The target is a BolA family transcriptional regulator from Gammaproteobacteria. The site spans a face of its β-sheet, a neighbouring helix and the C-terminal tail, and mixes hydrophobic side chains with charged ones.

Target sequence: MNSEEITHLIKSGISDAEIHVSSEDNIHFEAIVVSNSFIGKRSIQRHQMIYQCLGDSMGNEIHALTISTYTLDEYSNLRPLK

Starting nanobody (VHH): EVQLLESGGGEVQPGGSLRLSCAASGFTVSKNPMSWYRQAPGKQREWVSVIWSTGSTRYAESVKGRFTISRDNAKNTLYLQMSSLRAEDTAVYYCAKEVLHPGNFIEAYWGQGTLVTVKP

Predicted structure:
């Protein structure tokens, strides 16, 4: 399982999402998912939505996944003043 | 190779309008979050606007109602329509292809910039 495959699984389940999945070792993955499908949902609920997209791959092929979730407004508020 | 080329900058009177363009190559504009940033002399670079791949747009408070971000998918080009320009809008404007990143830090591919000067 690689970052592109994880991206496709998440996109299939949350079709309006902007997704970035990265890994330096194909063992530990970091996923950033930005979607308005998360409006009104707490972090636990958002993570469960993503785990549902991954299905049996989570735990079998994907052992270490760190997830950051945002709505569009939440992510826009993080943009740098750089 | 990702390349971004801004154009359309120039001098304008207060209350005037300009349209900035960003010609992109090496990637598809409509499949990526695309942004405009600006940097006034002696100031930090600040975010202006973003268009998400879905077409949703967001704006910094200082430009809401005056600036419009858009894209032309056939030309693979990002635009910023600026209206009701003010002296504080004077800056070098940069097109950016964003790489999503947690926190207050955005990684991006940047263009060279185009200068907008609003003369008093």
């Amino acid at each position: 399982m690689n970052s592109e495959e994880i991206t496709h699984l998440i996109k299939s389940g949350i079709s309006d999402a902007e997704i970035h999945v990265s890994s330096e070792d194909n063992i530990h993955f970091e996923a950033i998912v930005v979607s308005n499908s998360f409006i009104g949902k707490r972090s636990i609920q958002r993570h469960q939505m993503i785990y549902q997209c991954l299905g049996d791959s989570m735990g079998n092929e994907i052992h270490a996944l760190t997830i950051s979730t945002y709505t569009l407004d939440e992510y826009s508020n993080l943009r740098p003043l750089k | 190779e990702v390349q971004l080329l801004e154009s359309g900058g120039g001098e304008v009177q207060p209350g005037g309008s300009l349209r900035l363009s960003c010609a992109a190559s090496g990637f598809t504009v409509s499949k990526n979050p695309m942004s405009w940033y600006r940097q006034a002399p002696g100031k930090q670079r600040e975010w202006v606007s973003v268009i998400w791949s879905t077409g949703s747009t967001r704006y910094a408070e200082s430009v809401k109602g005056r600036f419009t971000i858009s894209r032309d998918n056939a030309k693979n080009t990002l635009y910023l329509q600026m209206s009701s320009l003010r002296a504080e809008d004077t800056a070098v404007y940069y097109c950016a292809k964003e790489v999503l990143h947690p926190g207050n830090f955005i990684e991006a591919y940047w263009g060279q910039g185009t200068l907008v000067t609003v003369k008093p």

All structures and binding effects here are predicted by computation, and none is measured experimentally. Residues are numbered sequentially along each chain, not by an antibody scheme. Each variant is made from, and compared with, the best design so far, called the parent.

With S53T, L100P and H101R, the nanobody is predicted to bind far worse, and the starting design stays the parent. In it, Ser53 of CDR2 hydrogen-bonds to target Glu18. In CDR3, Leu100 lies against a patch including target Ile32, Val34 and Tyr75, and the His101 backbone bonds to that tyrosine. The variant cannot be placed reliably, so the cause is unclear.

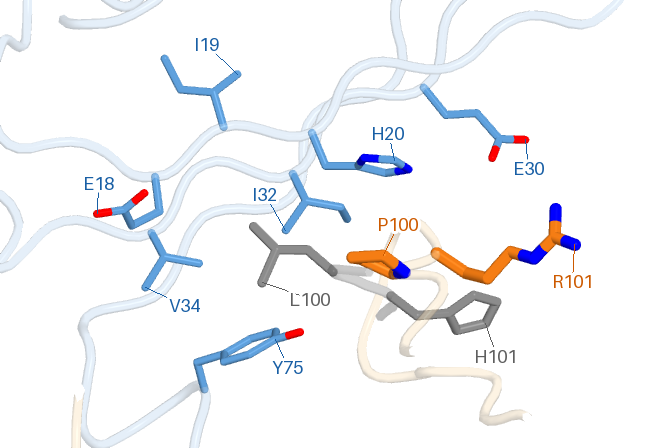
L100P and H101R near target Ile32, Val34 and Tyr75, with old side chains gray, new ones orange and target residues blue. Dashes in these pictures mark polar contacts in a single prediction; the text counts only contacts that most of the models share.

Pairing R58D with L100P gives better predicted binding, and both mutations are carried forward. Binder position 58 gives up a salt bridge to target Asp73, while the compact Pro100 keeps target His20, Ile32 and Tyr75 from leucine's wider footprint. The nanobody shifts, and its Glu98 gains a hydrogen bond to target Tyr75. The new seating may outweigh the lost contacts.

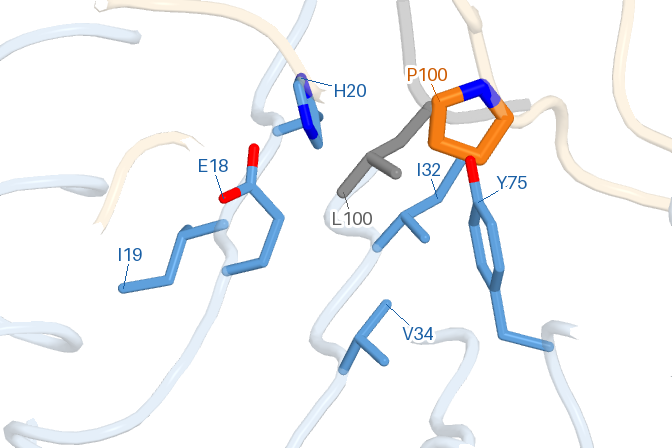
L100P among target His20, Ile32, Val34 and Tyr75.

The variant P33N, T54R, N104I is predicted to bind far worse and is dropped. In the parent, Pro33 of CDR1 rests on target Glu18 and His20, Thr54 only grazes the site, and Asn104 hydrogen-bonds to target Tyr70. Isoleucine cannot make that bond, which may contribute, but there is no dependable model of the new complex.

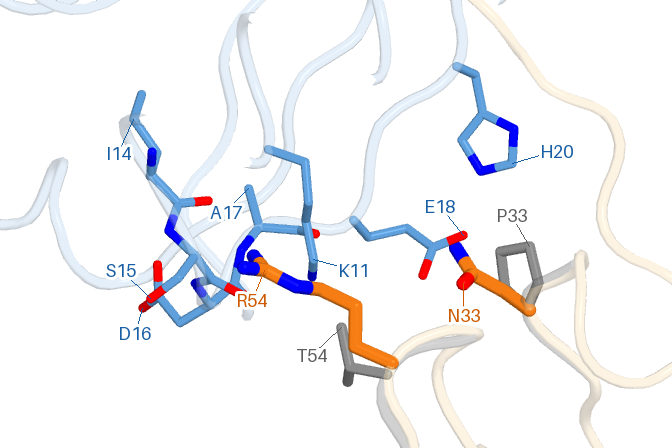
T54R and P33N overlaid on the parent's pose, near target Lys11, Asp16, Glu18 and His20.

P33I, P102Q and N104D together are predicted to bind better, giving a new parent. Binder Ile33 retains proline's contacts and also reaches target Tyr75. Binder Gln102 stays on target Glu30 and trades contact with Ile32 for a hydrogen bond to Ser68. Binder Asp104 preserves the bond to target Tyr70 and adds contact with Leu78. Both hydrophobic reach and polar pairing could help.

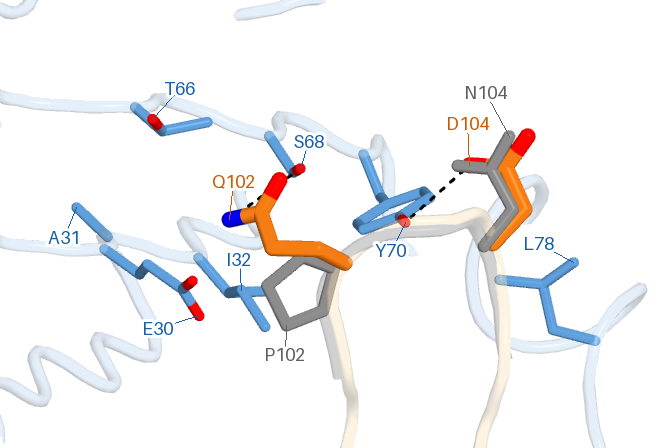
P102Q and N104D with target Glu30, Ser68, Tyr70 and Leu78.

Predicted binding is far worse with W52R, D104W and I106V, so the parent stands. Its Trp52 covers target Glu18, Val34, Leu72 and Tyr75, and its Ile106 lies along Tyr75 and the target's tail. No trustworthy pose emerges for the variant. A charge on a largely hydrophobic patch, a bulky replacement for the partner of target Tyr70 and a shorter side chain at the tail are all plausible costs.

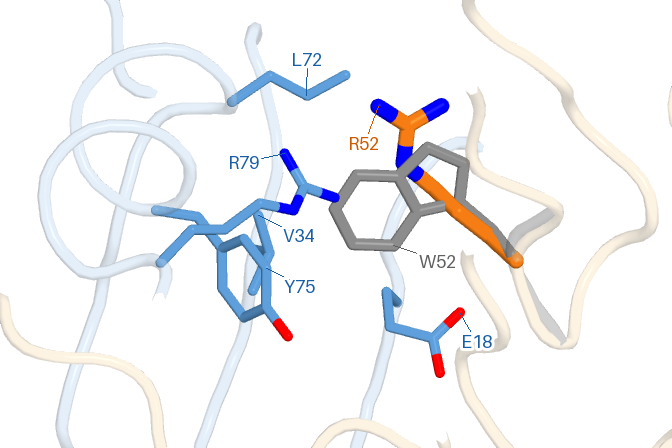
W52R superimposed on the parent's pose, beside target Glu18, Val34, Leu72 and Tyr75.

A variant carrying W52F and P100L is predicted to bind far worse and is set aside. Both binder positions touch target Tyr75 in the parent. The replacements remain hydrophobic, which suggests that shape matters here, though the complex is too uncertain to show how.

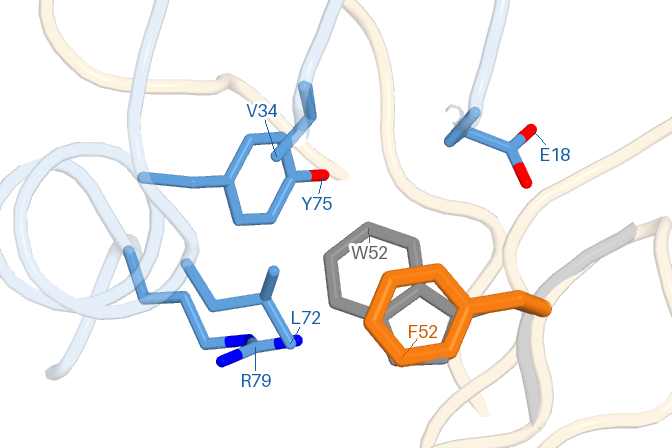
W52F laid onto the parent's pose, with target Val34, Leu72 and Tyr75.

D104V with F105Y is predicted to bind worse, and neither is kept. Valine cannot hydrogen-bond to target Tyr70, a likely cost, while either aromatic ring at binder position 105 only brushes target Leu78. Farther away, binder Ser53 exchanges its bonds to target Glu18 for ones to Ile19 and His20.

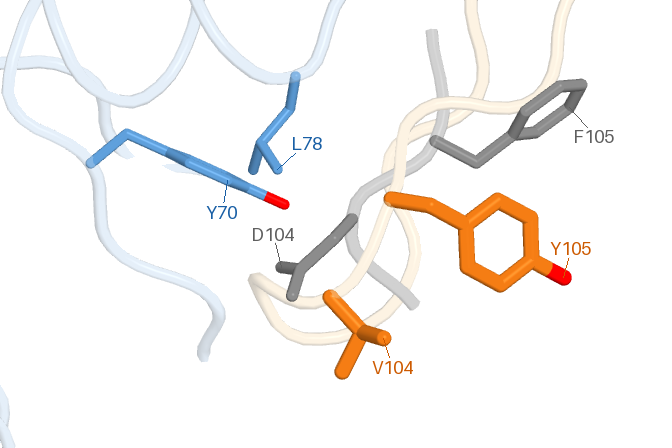
D104V and F105Y beside target Tyr70 and Leu78.

Introducing I33P and Q102G makes predicted binding far worse, leaving the parent in place. Binder Pro33 holds only target His20, letting go of Glu18 and Tyr75, and Gly102 has no side chain to offer target Glu30 or Ser68. The bond from binder Asp104 to target Tyr70 also disappears, perhaps because glycine loosens CDR3.

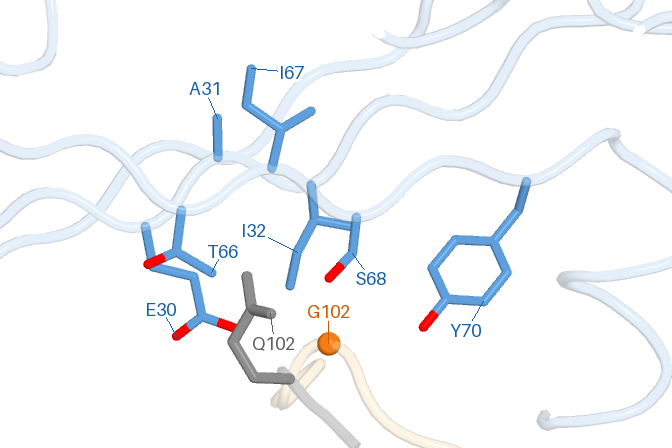
Q102G with target Glu30, Ile32, Ser68 and Tyr70.

The S35D, T54K variant is predicted to bind far worse and is discarded. Two marginal binder positions gain contacts: Asp35 forms a salt bridge with target Arg79, and the Lys54 backbone bonds to target Glu18. Meanwhile, binder Ile33 leaves target Glu18 and binder Ile106 leaves target Pro80. These contacts do not readily explain so large a drop, although stripping water from new charges can be costly.

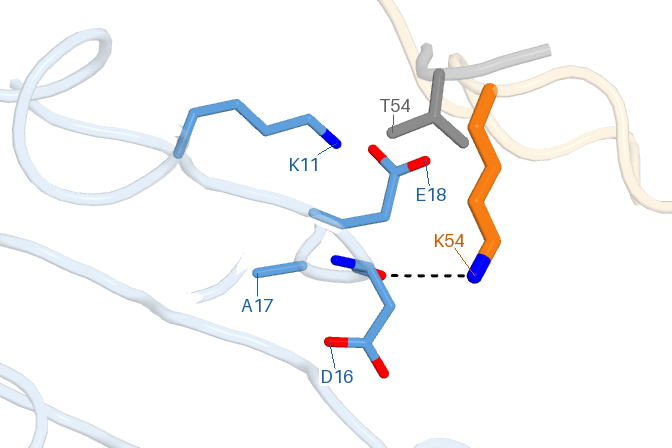
T54K near target Lys11, Asp16, Ala17 and Glu18.

With W52L and S53T, the nanobody is predicted to bind better and becomes the parent. Its Leu52 covers less than tryptophan did, keeping target Glu18 and Leu72. Its Thr53 retains serine's hydrogen bonds to Glu18 and also packs against it. The binder's Thr54 backbone now bonds to that glutamate too, and framework Tyr37 and Trp47 meet target Pro80 and Ser76, respectively. This fit may compensate for the lost salt bridge between binder Glu98 and target Arg79.

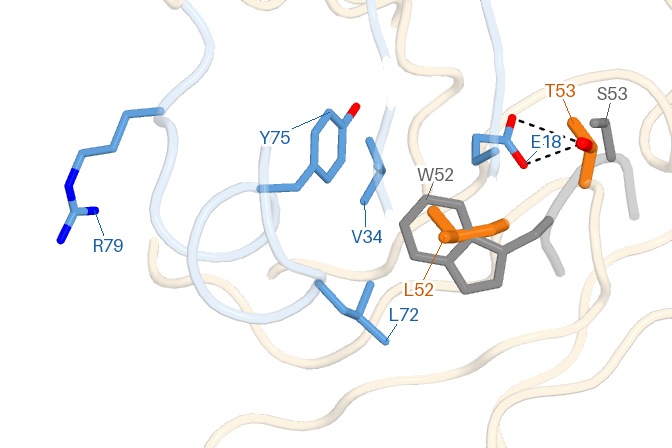
W52L and S53T with target Glu18, Val34, Leu72 and Tyr75.

T57I plus A108N leaves predicted binding about the same, and the parent is retained. The contacts are also unchanged: binder position 57 skims target Leu72, and position 108 rests on target Pro80 as either alanine or asparagine.

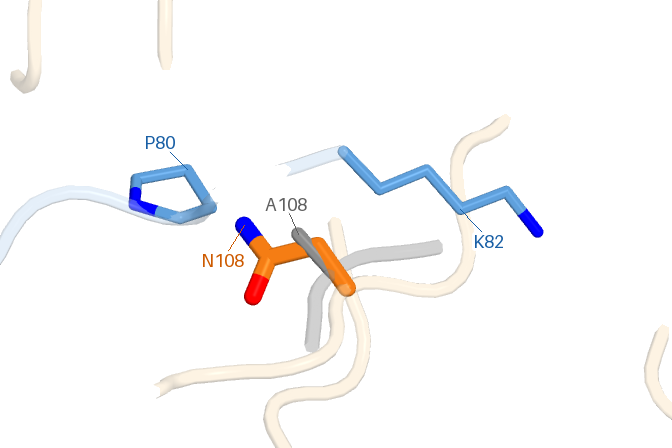
A108N beside target Pro80 and Lys82.

Combining P100L, Q102P and F105Y yields a variant predicted to bind far worse, which is not kept. Binder Leu100 touches target Tyr70 in place of His20, and binder Ile33 also loses His20. Proline at 102 cannot reproduce glutamine's hydrogen bonds to target Ser68 and the Ala31 backbone. Binder position 105 stays on target Leu81, so the other two mutations seem likelier causes.

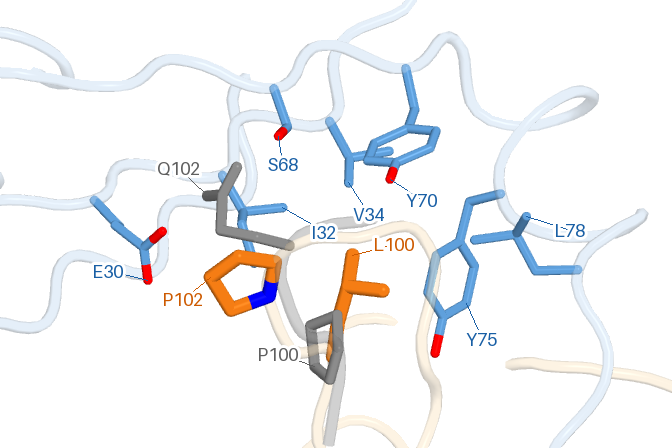
P100L and Q102P among target Glu30, Ile32, Tyr70 and Tyr75.

L52W and Q102G are together predicted to bind far worse, and the parent is unchanged. Binder Trp52 regains target Val34 and Tyr75, but Gly102 forfeits glutamine's hydrogen bonds. The nanobody moves, taking its Ile33 off target Glu18 and His20 and its Tyr37 off target Pro80. Either the added bulk or a less anchored CDR3 could drive the shift.

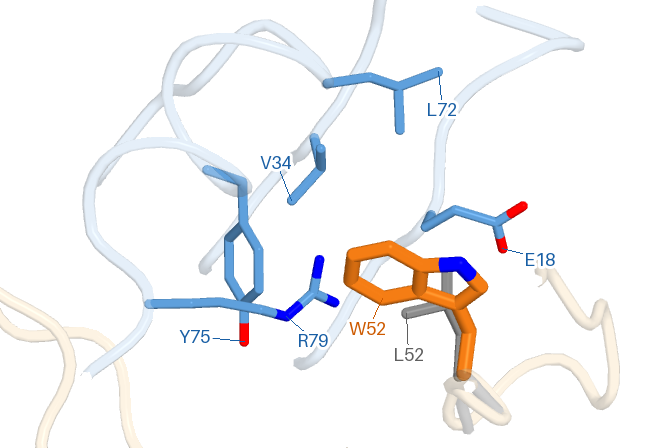
L52W, with the parent laid onto the variant's pose, near target Glu18, Val34, Leu72 and Tyr75.

For T57I with H101R, predicted binding is better, and both pass into the parent. The contacts do not explain the gain. Binder position 57 still only skims target Leu72, and Arg101 grazes target Ile32 much as histidine did.

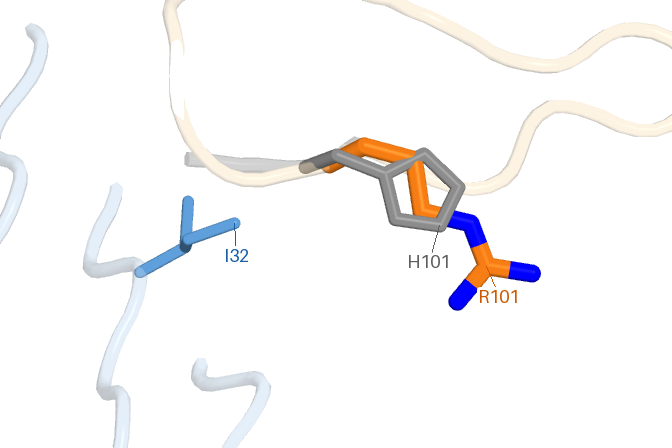
H101R beside target Ile32.

The N32S, A108S variant is predicted to bind worse and is dropped. Binder position 32 has no lasting contact in either form. The more polar Ser108 loses alanine's contact with target Pro80, and binder Tyr37 and Ile106 leave that proline as well. New hydrogen bonds to target Arg79 apparently do not make up for this.

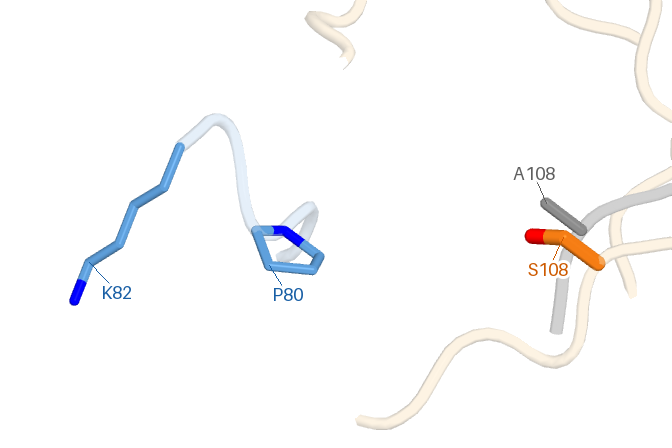
A108S near target Pro80 and Lys82.

With D58N and A108Y, predicted binding is worse, so neither is adopted. The parent's Asp58 now bonds to target Ser76 and sits near the like charge of Asp73, whereas asparagine bonds to both, which looks favorable. However, binder Tyr108 bonds to target Arg79 instead of resting on Pro80, and binder Tyr37 and Phe105 lose target Pro80 and Leu81, respectively. Disturbed packing along the tail is the likelier cost.

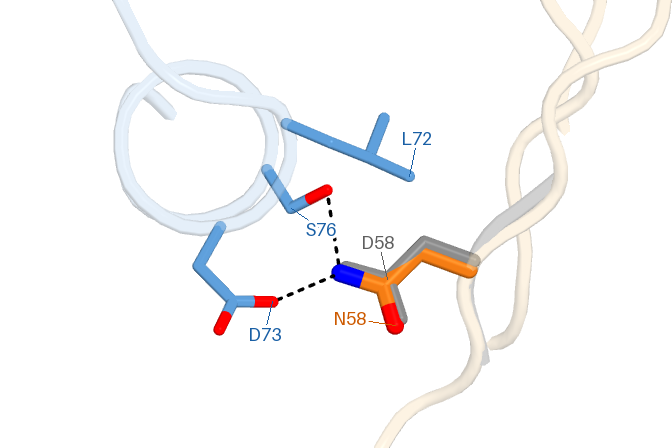
D58N with target Leu72, Asp73 and Ser76.

The best design overall carries P33I, W52L, S53T, T57I, R58D, L100P, H101R, P102Q and N104D, and is predicted to bind far better than the start, with a confidently modelled interface.

Final sequence: EVQLLESGGGEVQPGGSLRLSCAASGFTVSKNIMSWYRQAPGKQREWVSVILTTGSIDYAESVKGRFTISRDNAKNTLYLQMSSLRAEDTAVYYCAKEVPRQGDFIEAYWGQGTLVTVKP

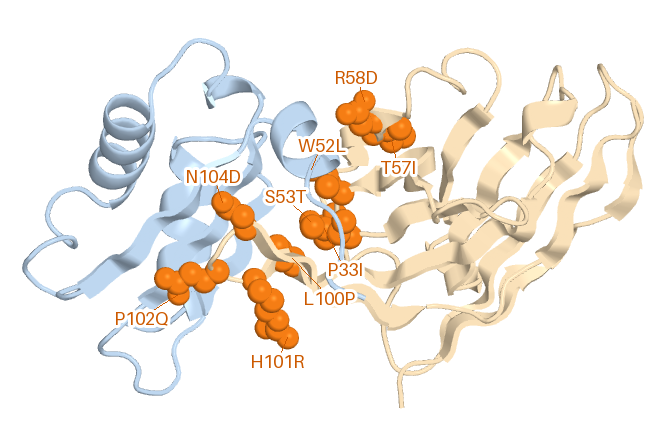
The whole final complex, with the target pale blue, the binder pale orange and side chains that differ from the start as orange spheres.

The predictions favor a binder that surrounds target Tyr75 with moderately sized hydrophobic side chains: Ile33, Leu52, Pro100 and Ile106, joined by a hydrogen bond from Glu98. Around this core they favor polar partners, with binder Thr53 and the Thr54 backbone on target Glu18, binder Asp104 on target Tyr70, and binder Gln102 against target Glu30. The tail appears to want packing, supplied by binder Tyr37, Ile106, a small Ala108 and Trp110 around target Pro80, and by binder Phe105 on target Leu81.

These preferences are inferred from combined mutations and depend on context: S53T, L100P and H101R are predicted to bind far worse on the starting nanobody, yet all three appear in the best design. In the backgrounds tried, the predictions argue against returning to leucine at binder position 100, replacing Gln102 with glycine or proline, placing a hydrophobic residue at 104, or giving up packing on target Pro80 for polar contacts with its neighbour Arg79.